The binder covered a largely hydrophobic surface of a CHAP domain-containing protein from Rhodospirillales, made up of a helix rich in alanine and leucine, an exposed strand edge and neighbouring nonpolar patches. All structures and binding effects described here were computed, and none was measured.

Target sequence: MGRNRRSVALHCWCRAALFAALAGGVAACASAASRQADAPRSVQLVDARAARECVPFARAVSGVQLRGNAADWWDKSEGRYARADRPAVGSVLVMRRSSRLRHGHVAVVSKVVSSRRILVTHANWVRHRVSADTPVIDVSENNDWSLVRVWWPPTKTMGLTEYPVHGFILPAGQPATTRSASL

Starting minibinder sequence: QRRFAFFDVDFFYTDSNIILIITDADSGRSWVYIISNDDAVEAFLEALARRLESRGISPFPVRRVLRRFRRRR

Co-folded model of the target and the binder:
Amino acid sequence: MGRNRRSVALHCWCRAALFAALAGGVAACASAASRQADAPRSVQLVDARAARECVPFARAVSGVQLRGNAADWWDKSEGRYARADRPAVGSVLVMRRSSRLRHGHVAVVSKVVSSRRILVTHANWVRHRVSADTPVIDVSENNDWSLVRVWWPPTKTMGLTEYPVHGFILPAGQPATTRSASL
Amino acid sequence: QRRFAFFDVDFFYTDSNIILIITDADSGRSWVYIISNDDAVEAFLEALARRLESRGISPFPVRRVLRRFRRRR
Repeated sequence: MGRNRRSVALHCWCRAALFAALAGGVAACASAASRQADAPRSVQLVDARAARECVPFARAVSGVQLRGNAADWWDKSEGRYARADRPAVGSVLVMRRSSRLRHGHVAVVSKVVSSRRILVTHANWVRHRVSADTPVIDVSENNDWSLVRVWWPPTKTMGLTEYPVHGFILPAGQPATTRSASL
Repeated sequence: QRRFAFFDVDFFYTDSNIILIITDADSGRSWVYIISNDDAVEAFLEALARRLESRGISPFPVRRVLRRFRRRR
């Protein structure tokens, strides 16, 4: 009893201490008086509720300031953001509506691995979770990124479903071909 | 009951920022930080490591990523 009670109490305390350490650092930077966006802040925590949904997560992480359903980002980006048919680090992959994705999906490209493989960081592919640096592969016949398969973290396998893609939205100030130069 | 590393730390670069992710391994809950420059990342990770140590939590997952980050600089 005592050993198990101590171990459980230590783990509960460690989790609470982790949350406090993570929140405390941000709370010091995000006082009520400094919440205005008048001056840039060097560290900004993405809101926990935004991290549960793909659209608010992609908006916060990529800087693409679009709202509404994920699939609608493609049309909404016209005239506001550059669009590309190939991935770049920091760009937003936009998946079309399909039977498995009623509202589409958006994901931030975190690495370009090869002509047919990228890593994305996105929310709500696994319900209400962030999946960081997980593979997406291009399975289109012509390598045009029009059709992809997406990693499924719970089983650690590439998902079998093929998802149709609109393309990639580039954040403001990022041209389609300069991702490597920014390192 | 949890093991040694009950949270994960990862990061990647965008054109303008560094995206730092900390994930509770059990619940899958994540904290995502948008950090504007390399010095701010280093300062944040050092401060987080110290906060964890002061609370009796191993800072190793944070210090491991800090070393990886420093090699890329």

The binder's third strand and the following loop paired with target residues S42 to V46, while its sheet and first helix lay against the target helix around L18 and L22. Each design introduced mutations into the baseline, the best binder up to that point.

Y33F was equivalent to the baseline in predicted binding and was not kept. Removing the hydroxyl from this third-strand residue cost a hydrogen bond to the backbone of target L22, but the ring still touched target L22, V26, V43 and L45. New contacts from binder F44 to target G25, V26 and C29 may have compensated.

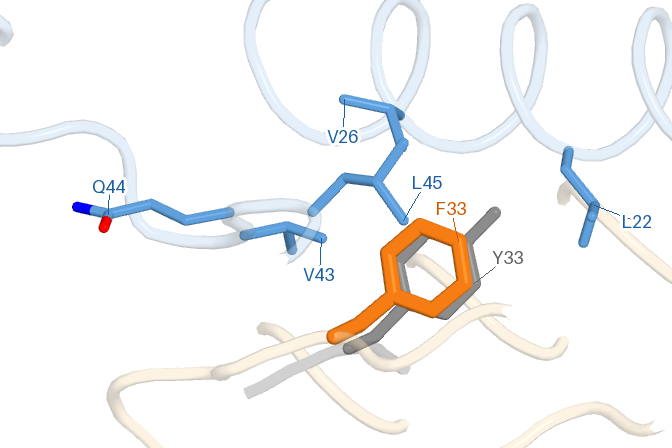
Y33F beside target L22, V26, V43 and L45, with the old side chain gray, the new one orange and target residues blue. Throughout, dashed lines are the polar contacts of just the one model drawn; some don't hold up in repeat predictions, and the text doesn't count them.

Once A40N was introduced, the predicted interaction weakened greatly. The alanine, in the first helix, had only grazed target S42 and V43. The mutant could not be placed reliably on the target, so contacts did not explain the loss.

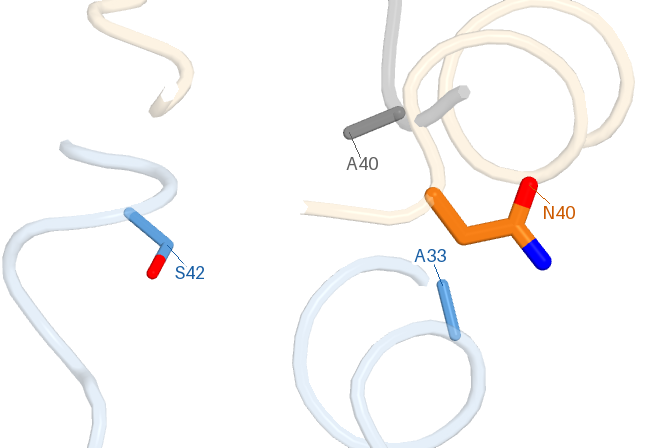
A40N with target A33 and S42.

Y33P gave a far looser predicted binder than the baseline, with no dependable binding geometry. Since phenylalanine had been tolerated, the likely causes were loss of the ring against target L22, V26, V43 and L45, and proline's disruption of the strand's hydrogen bonding.

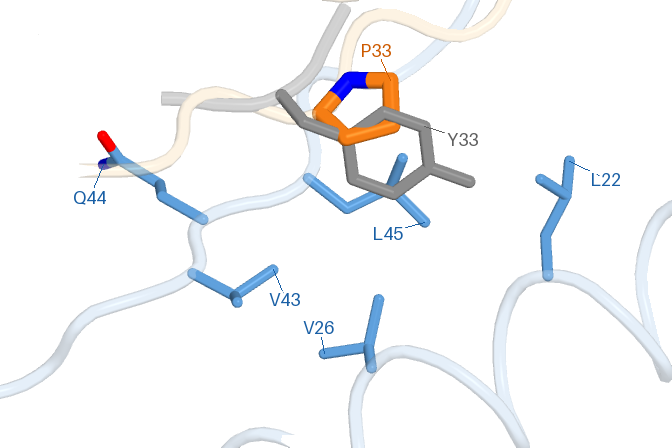
Y33P with target L22, V26, V43 and L45.

Against the baseline, S30I/F44Y was much weaker in predicted binding. Binder S30, in the third strand, had touched target V130, and F44, in the first helix, had touched target V43. No convincing complex emerged. Either isoleucine's bulk or a hydroxyl beside a nonpolar surface could have been responsible.

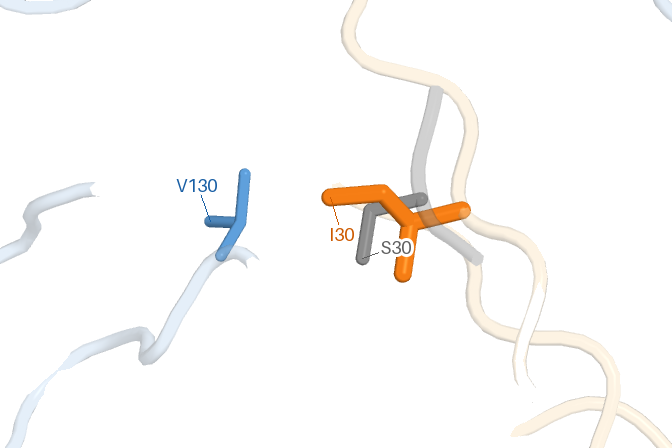
S30I laid onto the baseline pose, beside target V130.

With A40M in place, the modelled interaction weakened. Methionine reached target V43 and binder F44 gained target G25, yet these contacts brought no benefit. Together with A40N, this suggested that the position suited a small side chain.

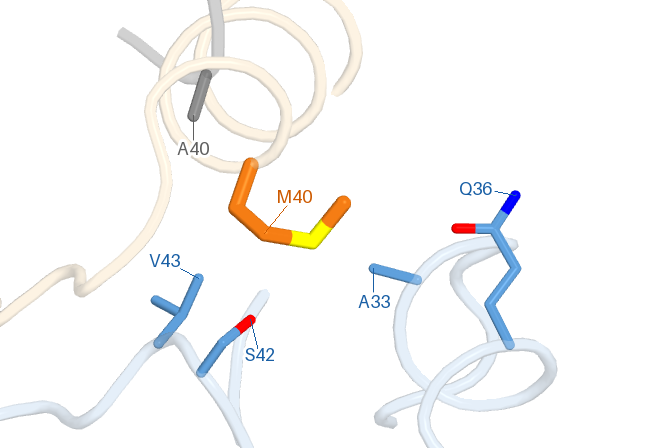
A40M with target A33, Q36, S42 and V43.

I34A/I57L produced a binder expected to hold the target far more loosely. In the third strand, alanine kept the backbone hydrogen bond to target Q44 but lost isoleucine's packing against target V46 and A60. Binder loop residue 57 moved from target C14 and A17 to L18. The lost strand packing was a plausible cause, although neither mutation was tested alone.

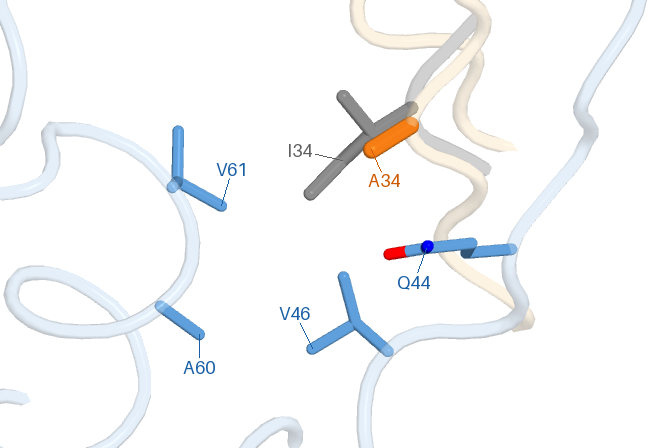
I34A with target Q44, V46, A60 and V61.

Relative to the baseline, F12H was predicted to bind much more weakly. This first-strand phenylalanine had rested on target V108 and S110, whereas the mutant found no reliable placement. The smaller, more polar histidine probably suited that patch poorly.

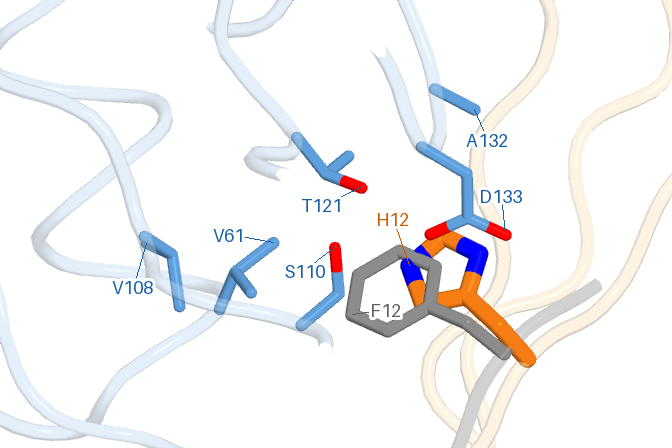
F12H with target V108, S110 and T121.

After S36V was introduced, predicted binding persisted essentially unaltered, and serine was retained. Valine preserved this loop residue's backbone hydrogen bond to target S42 and added packing against it. Elsewhere, binder D24 gained target F19, but contacts with target L18, A21 and L22 were lost, perhaps cancelling the gains.

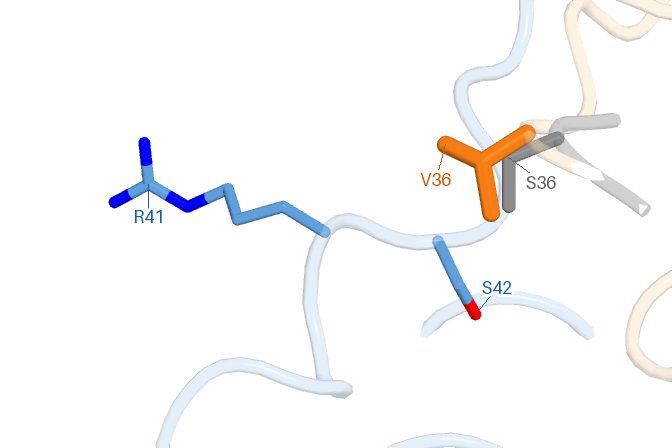
S36V with target R41 and S42.

G28Y/V32L yielded a far looser computed binder. Both mutations lay in the third strand. Tyrosine leaned on target R129, which glycine had scarcely reached, and leucine kept valine's backbone hydrogen bond to target V46 and its contacts with target V46 and F57. Binder R55 gained target A21, while binder I21 lost target A132. Added bulk may have disturbed the sheet's fit, but the contacts gave no clear explanation.

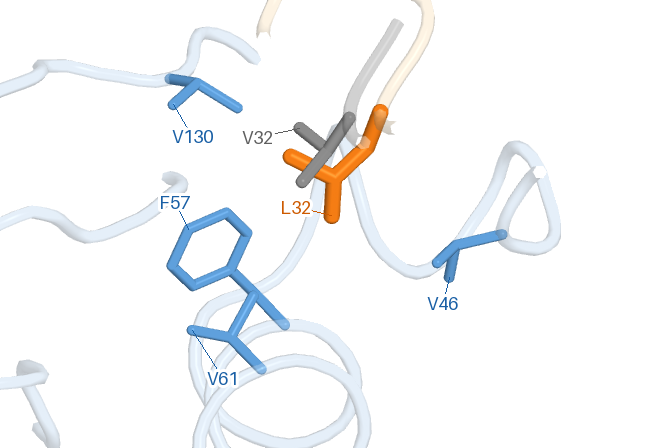
V32L with target V46, F57, V61 and V130.

D15P was stronger in predicted binding than the baseline, until then still the starting sequence, and replaced it. The loop aspartate had only brushed target G173 and Q174, whereas proline settled against Q174. Binder D10 gained target A132, although binder F6 and Y33 lost packing against target L18 and L22, respectively, and binder D26 lost its salt bridge to target R15. Proline may have helped by stiffening the loop and removing a charge from the interface edge.

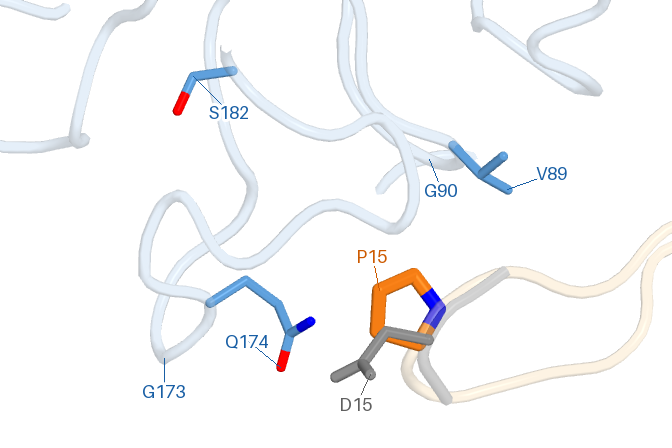
D15P with target V89, G173 and Q174.

Once V32W/I57L was added to the D15P baseline, the predicted interaction weakened sharply, leaving no trustworthy bound arrangement. Binder V32 had paired with target V46 and fitted against V46 and F57, while binder I57 had touched target A17 and L18. Tryptophan may have crowded the paired strands, but I57L had also appeared in an earlier weakened design, so the cause remained unresolved.

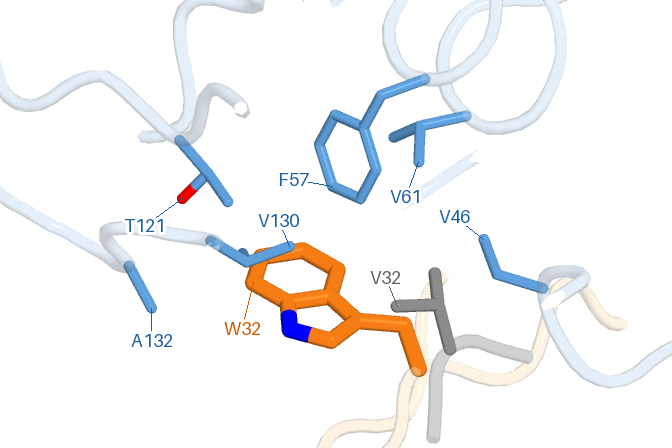
V32W with target V46, F57, V61 and V130.

R29E gave a binder predicted to be about as tight as the baseline and was not carried forward. This third-strand arginine had made marginal contact with target R129. Glutamate offered a complementary charge but formed no lasting target contact, consistent with a peripheral position. Binder L52 gained target A21 without evident benefit.

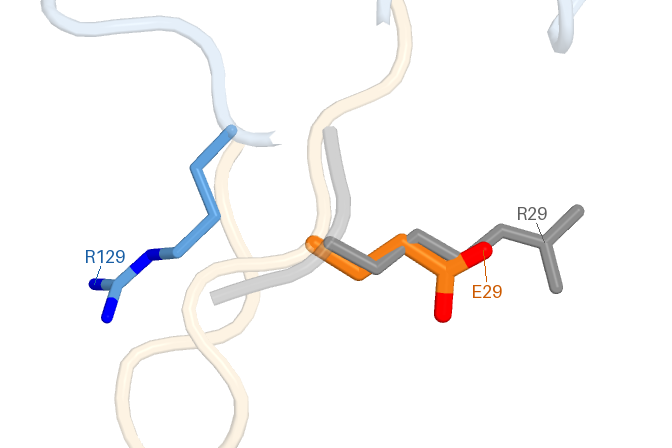
R29E with target R129.

Compared with the baseline, I57W was equivalent in modelled affinity and was also set aside. The larger loop residue exchanged target A17 for R15 and F19 while keeping L18, and the binder shifted. Binder P15 gained target G173, but binder D10 lost target A132 and binder L48 lost target A21 and L22. The new packing apparently came at the expense of the old.

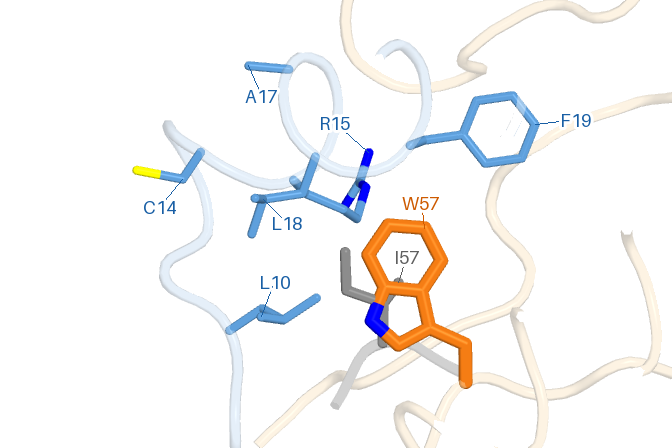
I57W with target R15, A17, L18 and F19.

On introduction of D10E/N37Q, the computed interaction weakened substantially. In the first strand, glutamate lost aspartate's contact with target A132 while staying near the like-charged target D133. Binder loop residue 37, previously without a stable partner, just reached target S42, and binder I21 gained target T121. Repulsion without compensating packing may have contributed, though the mutations were not separated.

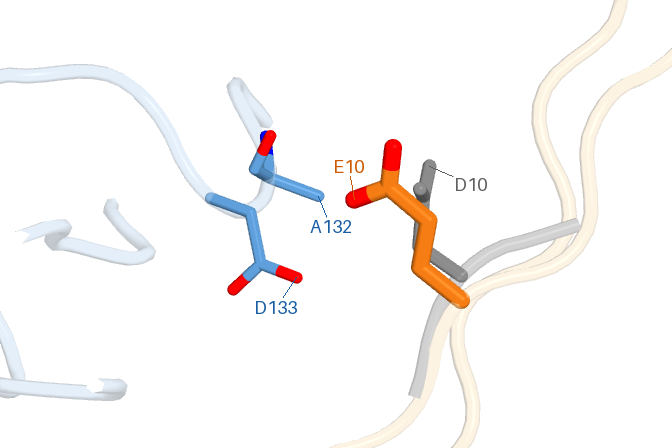
D10E with target A132 and D133.

D24A/I35T resulted in a much looser predicted binder whose position on the target was uncertain. In the second strand, D24 had formed a salt bridge with target R15 and touched target F19. In the third, I35 had lain against target V43. Removing the charge, making the nonpolar contact more polar, or both could have accounted for the loss.

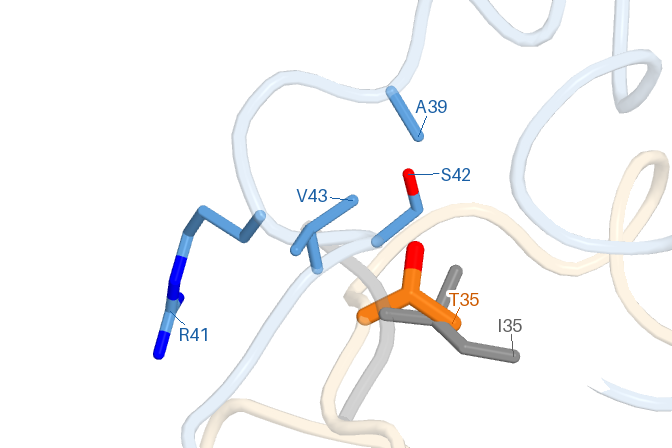
I35T with target S42 and V43.

S16Q/V65A was stronger than the baseline in predicted binding and was retained. Neither original residue had held a persistent target contact. The loop glutamine only skimmed target A172, and the alanine in the second helix still had no steady partner. Contacts therefore did not explain the gain, and neither mutation could be credited alone.

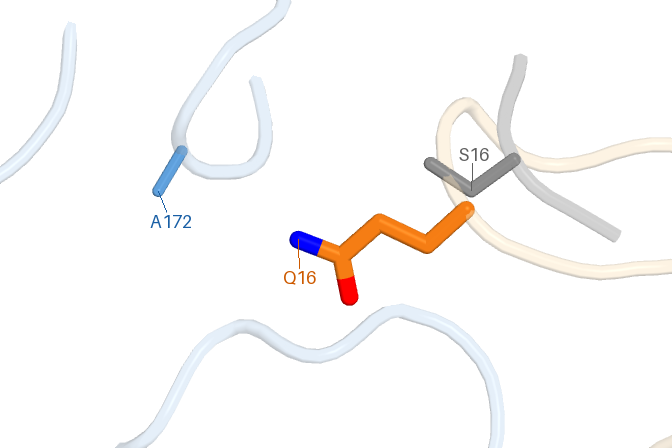
S16Q with target A172.

The best design overall was D15P/S16Q/V65A, which had a confidently modelled interface and was predicted to bind far more strongly than the starting binder.

Final sequence: QRRFAFFDVDFFYTPQNIILIITDADSGRSWVYIISNDDAVEAFLEALARRLESRGISPFPVRRALRRFRRRR

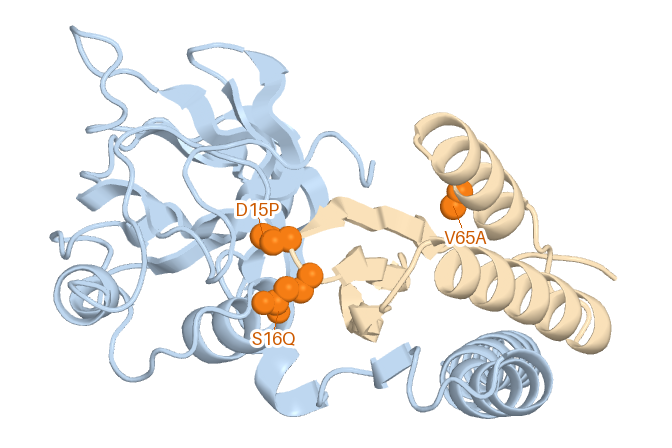
The final complex, with the target pale blue, the binder pale orange and the side chains changed by D15P/S16Q/V65A as orange spheres.

Overall, the predictions favored a binder that paired its V32, I34 and S36 backbone with target V46, Q44 and S42 and surrounded that pairing with nonpolar side chains. Binder W31 and an aromatic residue at 33, either tyrosine or phenylalanine, lay between the target helix and strand, while binder I35 and F44 covered target V43. The preferred design also had phenylalanine at 12 against target V108 and S110, small alanine at 40, and proline at 15 beside target P171 and Q174. Binder Q16 and A65 were favored as a pair.

The predictions argued against proline at binder position 33, histidine at 12 and larger residues at 40. With less certainty, because the evidence came from paired mutations, they also disfavored enlarging binder S30 or V32, shortening I34, lengthening D10, making I35 or F44 more polar, or removing the salt bridge from D24 to target R15. Extra contacts alone, as at binder positions 36, 40 and 57, did not ensure better predicted binding.